# Designing a nanobody against molybdopterin synthase

The target is the molybdopterin synthase catalytic subunit from Thermosulfidibacter takaii.

Target sequence: MITSVDRLIQEVTHSSDLDNLGMILIHKGIVRGKSRSGESIKALEVRCDPEKIEELEQQFSTHPGIEFVKVIVNTGKLQVGDEIMSIVVAGRFREDVIPTFQKLLELVKQNIEEKEIT

Starting nanobody, numbered sequentially along the chain: QVQLQESGGGLVQPGGSLRLSCSASGSISSIDFLGWYRQALGKQRELVANINTDGETGYIDSVKGRFTISRDNAKNMVYLQMNSLKPEDTAVYFCNAYGLVSPDSIGVEDYWGQGTQVTVSS

Structure prediction before any mutation:
């Protein structure tokens, strides 16, 4: 299942101060059909600590210049083409949003365990 | 290139205070945020606090009310005043600077100091 981008954008605009909403970034991780070594992937097993993901979401929601943060991680056995995760960061200026997004993505990825099933 | 140098770490008793300092030098015009991360033994590095060029701040919940981040833009310094220290605050504290490579870029510059040890022992 892939989370609707239009729904995510609506959540951002409904919960944000529009005077401070100049940028929305959305990242979607998708299960590839091939590994980095070129082997066919049949499925991906994904695990994470949902409390740690929620902590990261809260931490970055109070980041200066940020209006909205949402992190969705789909756990369990995922098929090729399935969404692994969605990360939304929205806020005031490019210099607030882009670096914050990259930091959050890095930390979220460090808290997700993936096992390719070939 | 930006170089970051931390100072002010050390050993302190529970309830004590420390003030960390970080100096930034080099090509600093692209730096949008200065901040502090920490890494306890066996743990992942975590955000502690950050501050932008306008002085707006963010803190993780576990340090709110005890830690204060501040900056001196003229000197390119960032400080972390740590009060009411607890054993759980024991970690290596890293100064971090990040921002856009340029106003028109999607590239991010990300710089780290070498870290300073803070130890709170009962």

No measurements enter this document: every structure and outcome is a computed prediction.

## 1. Is the N52->I + Y98->S + G99->Y variant predicted to bind more tightly than the starting design?

No, less tightly, so the starting design remains the reference, meaning the best so far. Binder Y98, in CDR3, hydrogen-bonds to target H63 and rests against P99 and K103, while binder N52 and G99 only graze the surface. The variant cannot be placed reliably. Serine may be too small to cover that patch, though any of the three substitutions could be responsible.

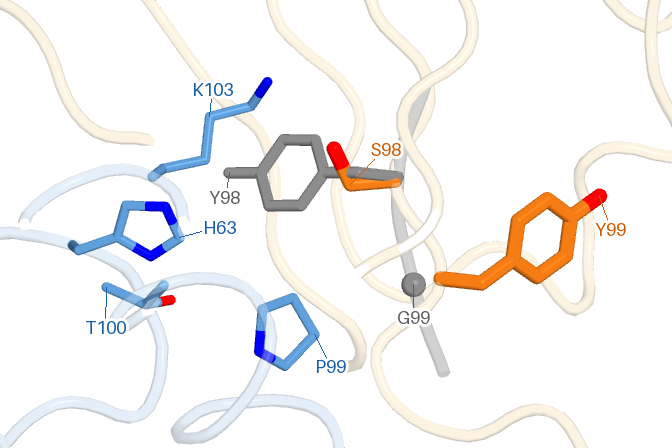
Y98->S and G99->Y overlaid on the earlier pose near target H63, P99 and K103, with old side chains gray, new ones orange and target residues blue. Throughout, dashed lines are the polar contacts of just the one model drawn; the description keeps to bonds found in a majority of the models.

## 2. Does Y98->W + D104->G + S105->G improve predicted binding?

No, it is a regression, and no convincing pose emerges. Tryptophan lacks the hydroxyl of binder Y98. The two glycines may also loosen CDR3 where the backbone of binder S105 hydrogen-bonds to target R94.

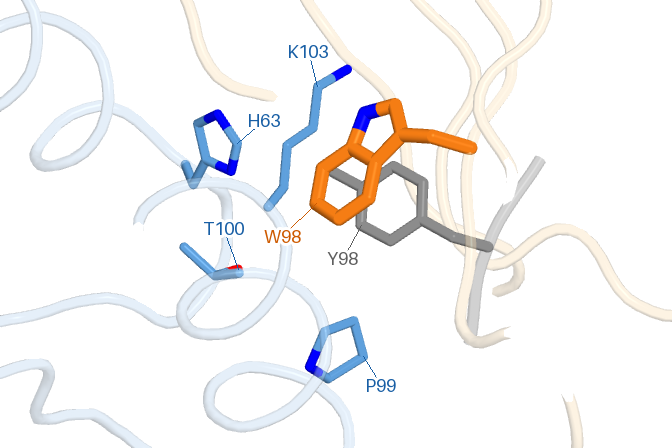
Y98->W beside target H63, P99, T100 and K103.

## 3. What is the call on F33->R + S105->Q: keep, cut or indifferent?

Cut; predicted binding worsens. Binder F33, in CDR1, lies against target H63, P64 and D96. A flexible, charged arginine may replace that ring poorly, but the pose is uncertain and the CDR3 substitution could also contribute.

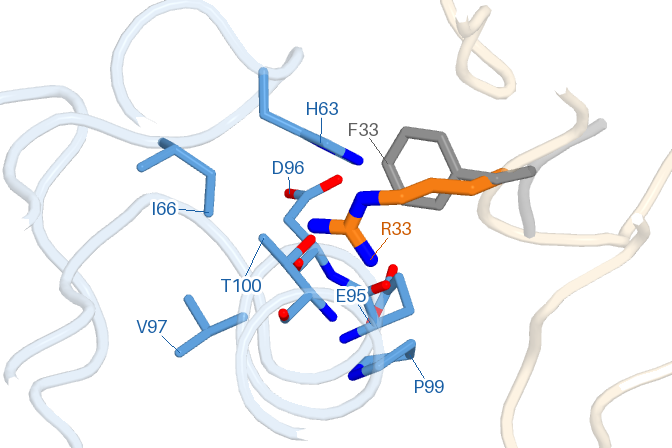
F33->R overlaid on the earlier pose near target H63, E95 and D96.

## 4. Is the F33->I + Y98->I variant expected to bind more tightly than the reference?

Yes, far more tightly, and it becomes the reference. Binder I98 gives up the hydrogen bond to target H63, keeps P99 and K103, and adds Q102. Binder I33 makes only glancing contacts, and framework Y37 loses touch with target K103. These contacts do not explain so large a gain. An aliphatic side chain may fit better over the target's proline and lysine stem, but neither substitution is tested alone.

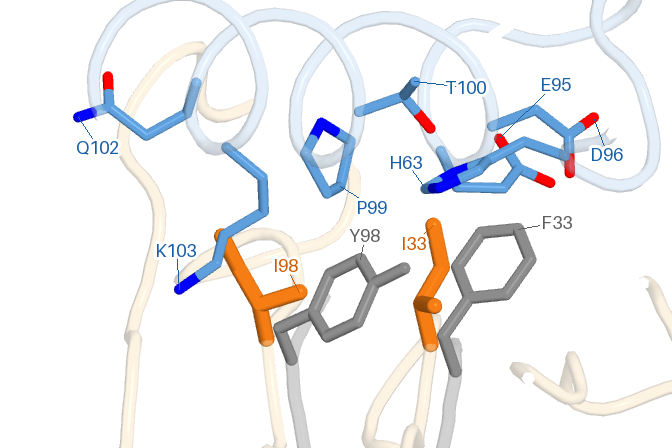
Y98->I and F33->I among target H63, D96, P99, Q102 and K103.

## 5. Does I98->N + S105->M represent a predicted improvement?

No, a large regression, with no dependable pose. Asparagine puts a polar amide where binder I98 offered a nonpolar surface to target P99, Q102 and K103. That is a plausible cost, although replacing binder S105 may disturb the loop too.

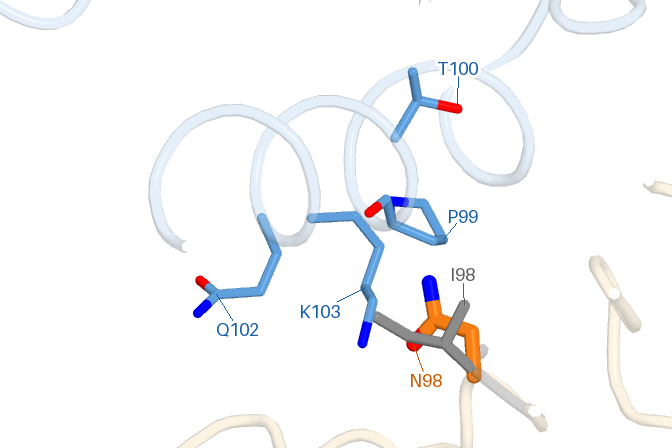
I98->N overlaid on the earlier pose near target P99, Q102 and K103.

## 6. Keep, cut or indifferent: where does D32->R + I98->L fall?

Keep; predicted binding improves, giving a new reference. Binder D32 sat against target E95, acid beside acid. Arginine retains that contact and forms a salt bridge with target D96, despite approaching the positive R92. Binder L98 holds target P99 and K103 but releases Q102, and framework L47 now meets target Q59. Better charge matching may help, though the pair shares the credit.

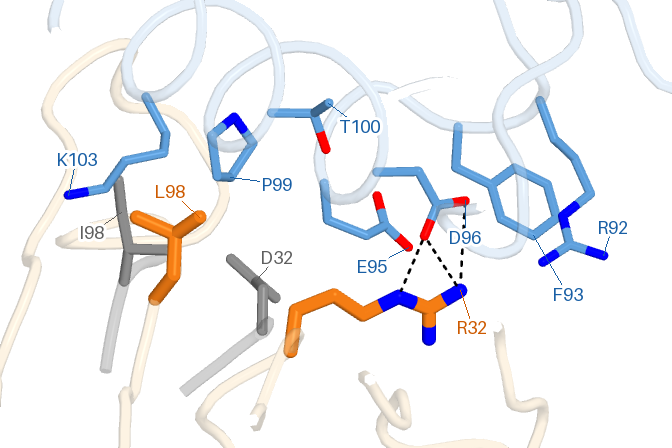
I98->L and D32->R near target R92, E95, D96, P99 and K103.

## 7. Should I33->Q + V108->Y + D110->Q bind more tightly than the reference?

No, the prediction is far less tightly, and the pose is unresolved. In CDR3, binder V108 nestles against target I98, P99 and Q102, where tyrosine may be too bulky. Neutralizing binder D110 rules out its salt bridge with target K103. Binder I33 has little contact to lose.

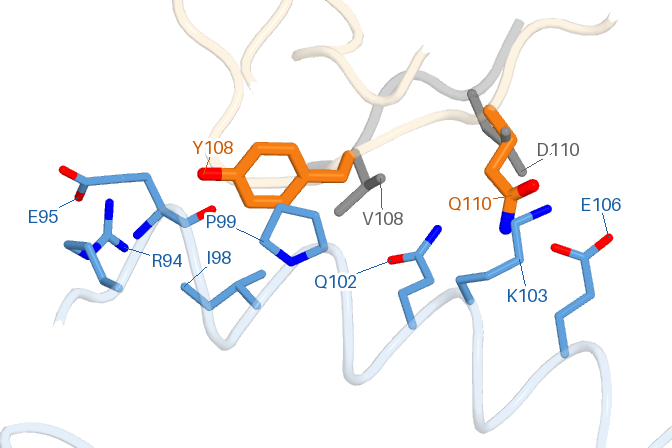
V108->Y and D110->Q overlaid on the earlier pose near target I98, P99, Q102 and K103.

## 8. Is R32->G + I106->L an improvement in modelled binding?

No, it is a large regression. Binder G32 loses the salt bridge to target D96 and only brushes E95, while binder position 106 stays peripheral. New contacts elsewhere, including binder N52 with target D96 and binder D54 with target R92, do not compensate. This suggests that position 32 needs a side chain long enough to reach the acidic pair.

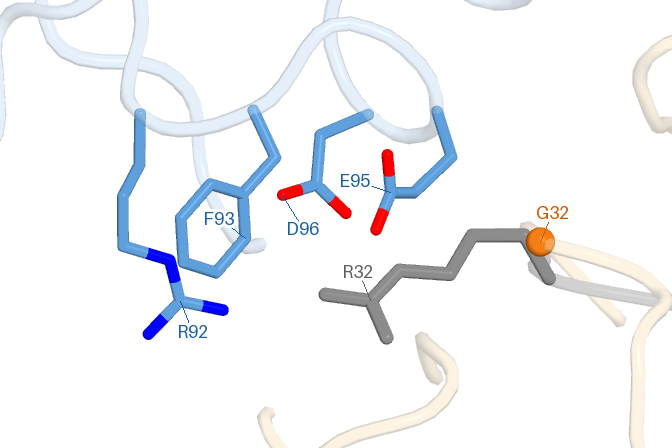
R32->G beside target R92, E95 and D96.

## 9. What is the verdict on N52->S + G58->R + V108->L?

Cut; predicted binding worsens sharply, and no reliable placement is found. In CDR2, binder N52 and G58 both skim target P64, and arginine may not fit where glycine did. Leucine could likewise crowd the contact of binder V108 with target I98 and P99.

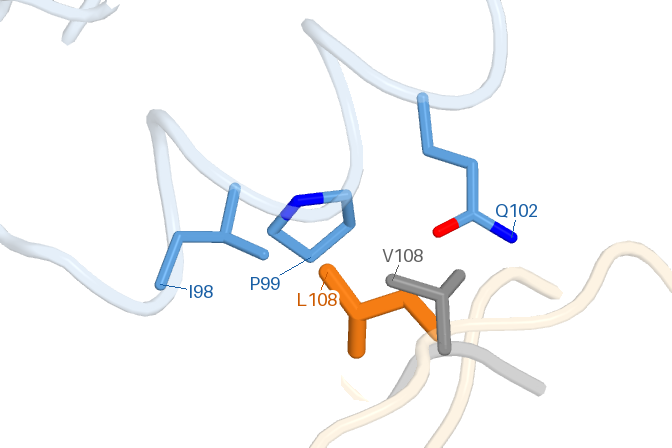
V108->L overlaid on the earlier pose near target I98, P99 and Q102.

## 10. Does R32->N + P103->R tighten predicted binding?

No, it weakens it greatly. Binder N32 still touches target E95 but no longer bonds to D96, perhaps because it is too short. Binder R103, in CDR3, preserves the backbone hydrogen bond to target R94 and adds a salt bridge to E95. Elsewhere, binder D54 pairs with target R92, but binder E46 nears the like-charged target E55 and binder I60 leaves target Q59. Extra salt bridges do not guarantee a better design.

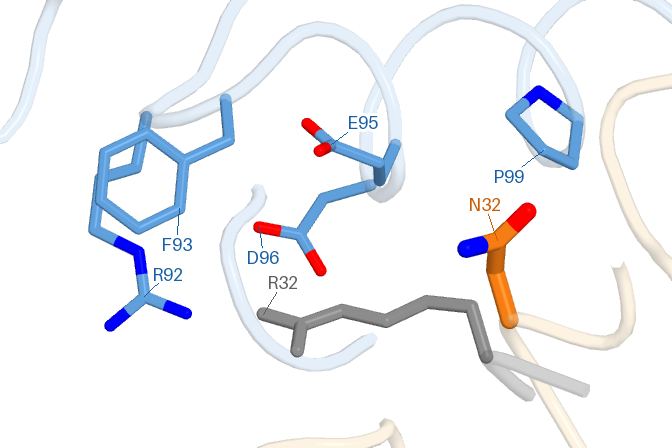
R32->N beside target R92, E95 and D96.

## 11. Does the L100->Y + V108->I variant improve on the reference?

No, it is a large predicted regression. Binder L100 and V108 together cover the hydrophobic target residues I98 and P99. Enlarging both may overfill this spot, though the pose is too uncertain to show it.

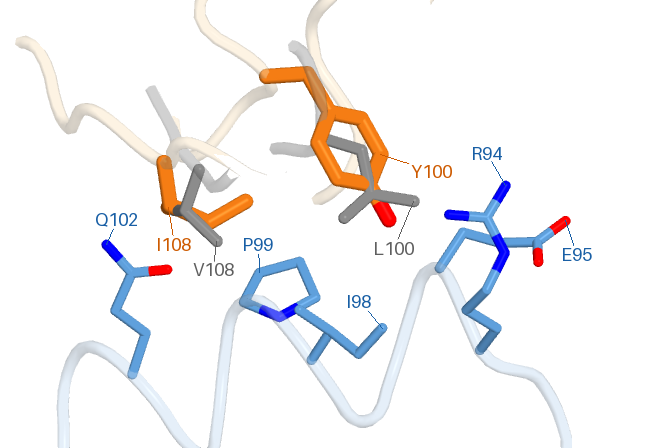
L100->Y and V108->I near target E95, I98, P99 and Q102.

## 12. Is R32->Q + I33->Y + P103->R one to keep, cut or shrug at?

Keep; predicted binding improves, and this becomes the reference. Binder Q32 stays against target E95 and trades the D96 salt bridge for a hydrogen bond, with no positive charge near R92. Where isoleucine hardly touched, binder Y33 lies against target H63, P64 and D96 and hydrogen-bonds to D96 and the P64 backbone. Binder R103 keeps the backbone bond to target R94. It also appears in variant 10, so the CDR1 pair is the likelier source of the gain.

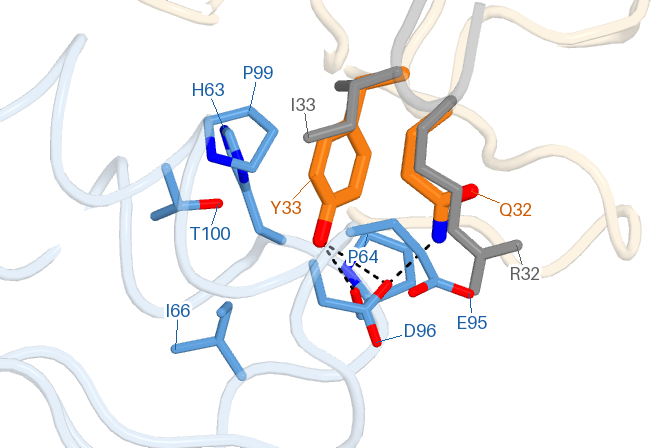
I33->Y and R32->Q among target H63, P64, E95 and D96.

## 13. Is N50->T + L98->W expected to bind more tightly than the reference?

No, far less tightly. In CDR2, binder N50 hydrogen-bonds to target H63; threonine touches H63 and P64 without that bond. Binder W98 reaches target H63 as well as P99 and K103. Binder Y33 gains contacts, while binder D110 packs less against target K103. The lost bond or the bulky ring may outweigh the added contact.

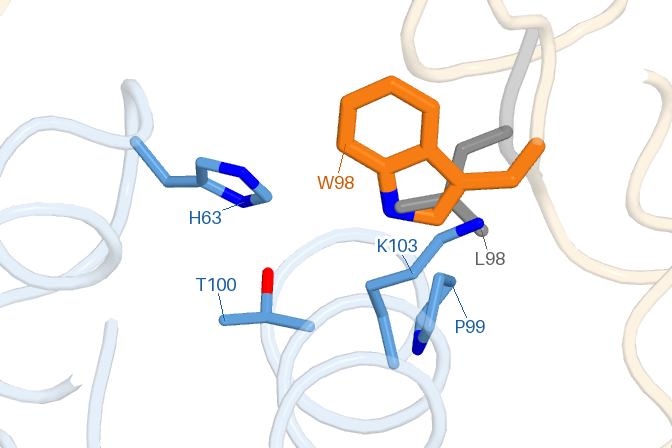
L98->W beside target H63, P99 and K103.

## 14. Does Y33->K + S105->D bring a predicted improvement?

No, a large regression, without a trustworthy pose. Lysine could in principle pair with target D96, but it lacks the ring and hydroxyl of binder Y33. Aspartate at binder position 105 might suit nearby target R94, yet any such benefit fails to rescue the variant.

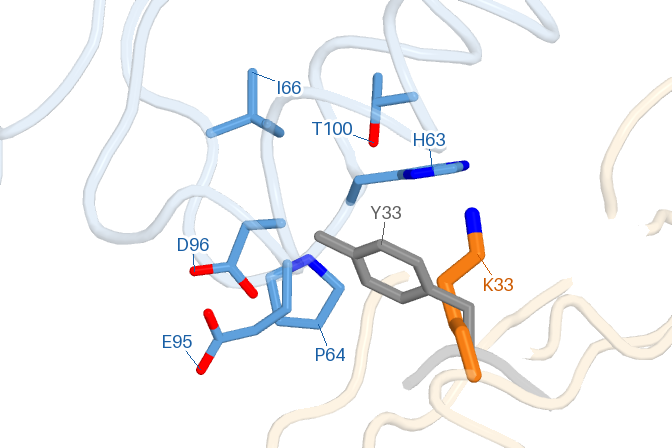
Y33->K overlaid on the earlier pose near target H63, P64 and D96.

## 15. Keep, cut or indifferent on Q32->N + G58->L + D110->Q?

Cut; predicted binding worsens greatly, and the placement is unclear. Shortening binder Q32 may put target D96 out of reach, and leucine at binder position 58 adds bulk near target T62 and P64. Binder Q110 cannot form the salt bridge to target K103, although it removes a like charge near E106.

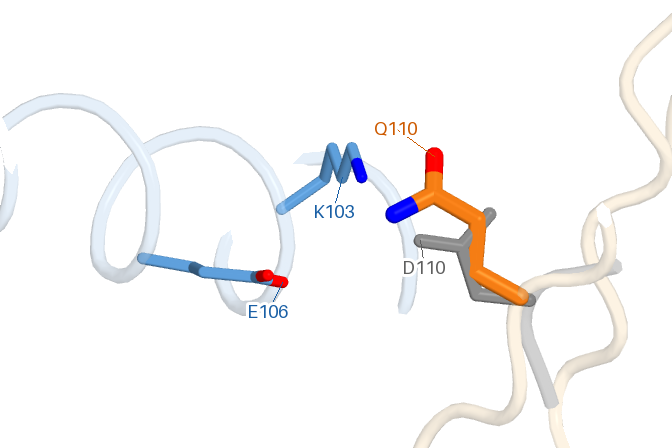
D110->Q overlaid on the earlier pose near target K103 and E106.

## 16. Does the Q32->F + Y33->F variant bind more tightly in the prediction?

No, far less tightly. Binder F32 still meets target E95, and binder F33 still meets P64 and D96, but their hydrogen bonds and the H63 contact vanish. Binder E56 and D110 also lose packing, against target P64 and K103 respectively. This acidic patch appears to want polar partners as well as a matching shape.

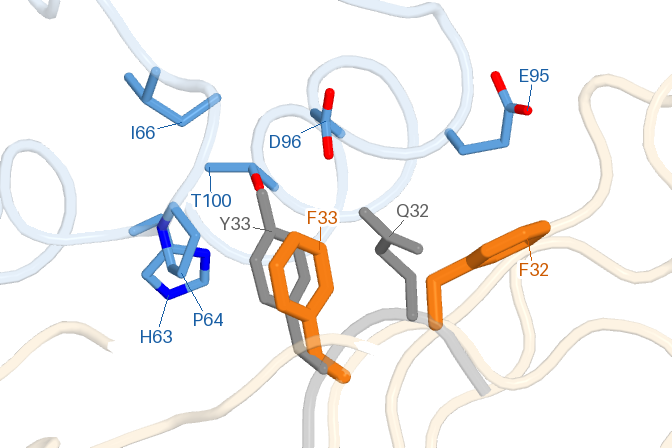
Y33->F and Q32->F near target H63, P64, E95 and D96.

## 17. Is Y33->H + G58->P + L98->S a predicted improvement?

No, a large regression, with no clear pose. Histidine may fall short of the bonds binder Y33 makes to target P64 and D96. Proline constrains the CDR2 backbone, and serine removes most of the surface binder L98 presents to target P99 and K103. Their effects cannot be separated.

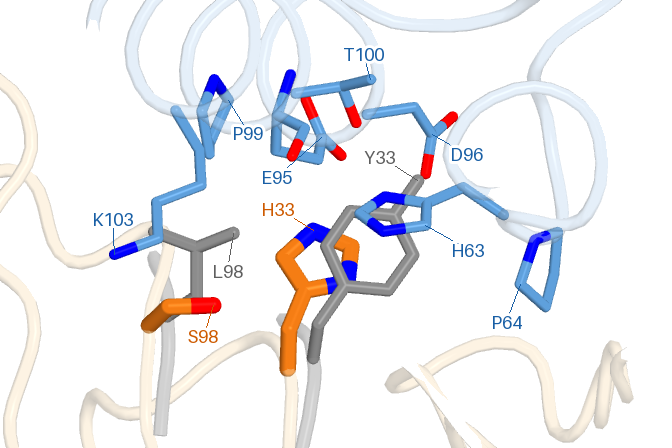
Y33->H and L98->S overlaid on the earlier pose near target H63, D96, P99 and K103.

## 18. What is the call on Q32->K + Y33->S?

Cut; predicted binding worsens sharply, and the complex is not reliably modelled. Lysine at binder position 32 should complement target E95 and D96, as arginine did. Losing the binder Y33 ring from target H63 and P64 is therefore the likelier cost, though unproven.

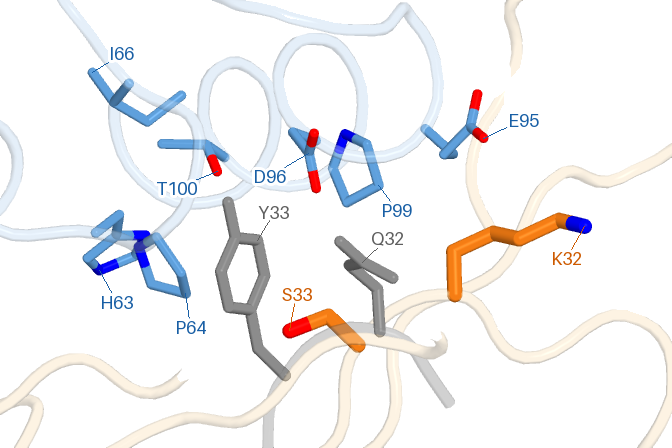
Y33->S and Q32->K near target H63, P64, E95 and D96.

## 19. Is L98->V + R103->A + D110->S predicted to bind more tightly than the reference?

No, far less tightly, and the pose is uncertain. Valine may not span target P99 and K103 as binder L98 does, and serine cannot replace the charge of binder D110. Binder R103 bonds to target R94 through its backbone, which alanine could in principle preserve.

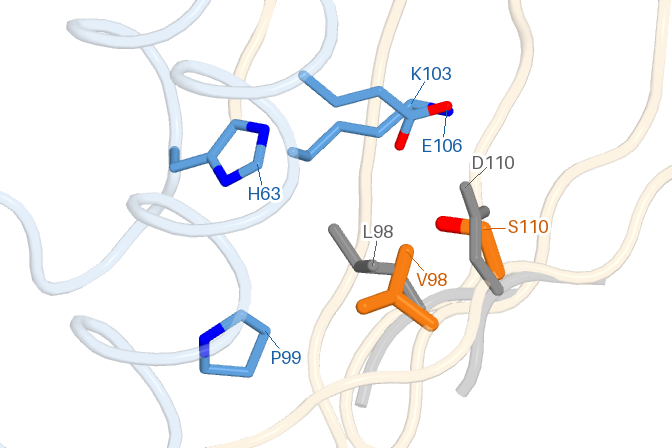
L98->V and D110->S overlaid on the earlier pose near target P99, K103 and E106.

## What the predictions favor

Variant 12 is the best overall, with a confidently modelled interface and far better predicted binding than the start. It carries D32->Q + F33->Y + Y98->L + P103->R.

Final sequence: QVQLQESGGGLVQPGGSLRLSCSASGSISSIQYLGWYRQALGKQRELVANINTDGETGYIDSVKGRFTISRDNAKNMVYLQMNSLKPEDTAVYFCNALGLVSRDSIGVEDYWGQGTQVTVSS

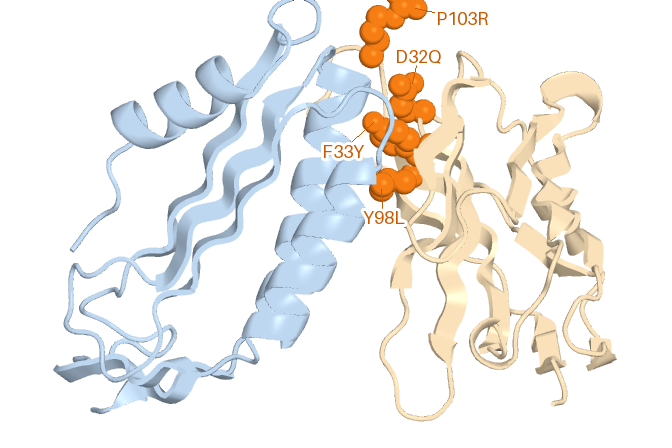
The final complex, with the target pale blue, the binder pale orange and side chains that differ from the start as orange spheres.

Because substitutions always come in groups, preferences at single positions are inferences. Around target H63, P64, E95 and D96, the predictions favor hydrogen-bond donors with enough reach: glutamine or arginine at binder position 32, tyrosine at 33, and the original asparagine at 50.

Over target I98, P99 and the stem of K103, they favor moderate aliphatic side chains: leucine or isoleucine at binder position 98, leucine at 100 and valine at 108. The best design also retains salt bridges from binder E56 to target R92 and binder D110 to target K103, plus backbone bonds from binder positions 103 and 105 to target R94.

The predictions argue against glycine or asparagine at binder position 32, tryptophan or small side chains at 98, and extra bulk at 100 and 108. Every variant that replaces binder G58, S105 or D110 also fares worse, so these are best left in place.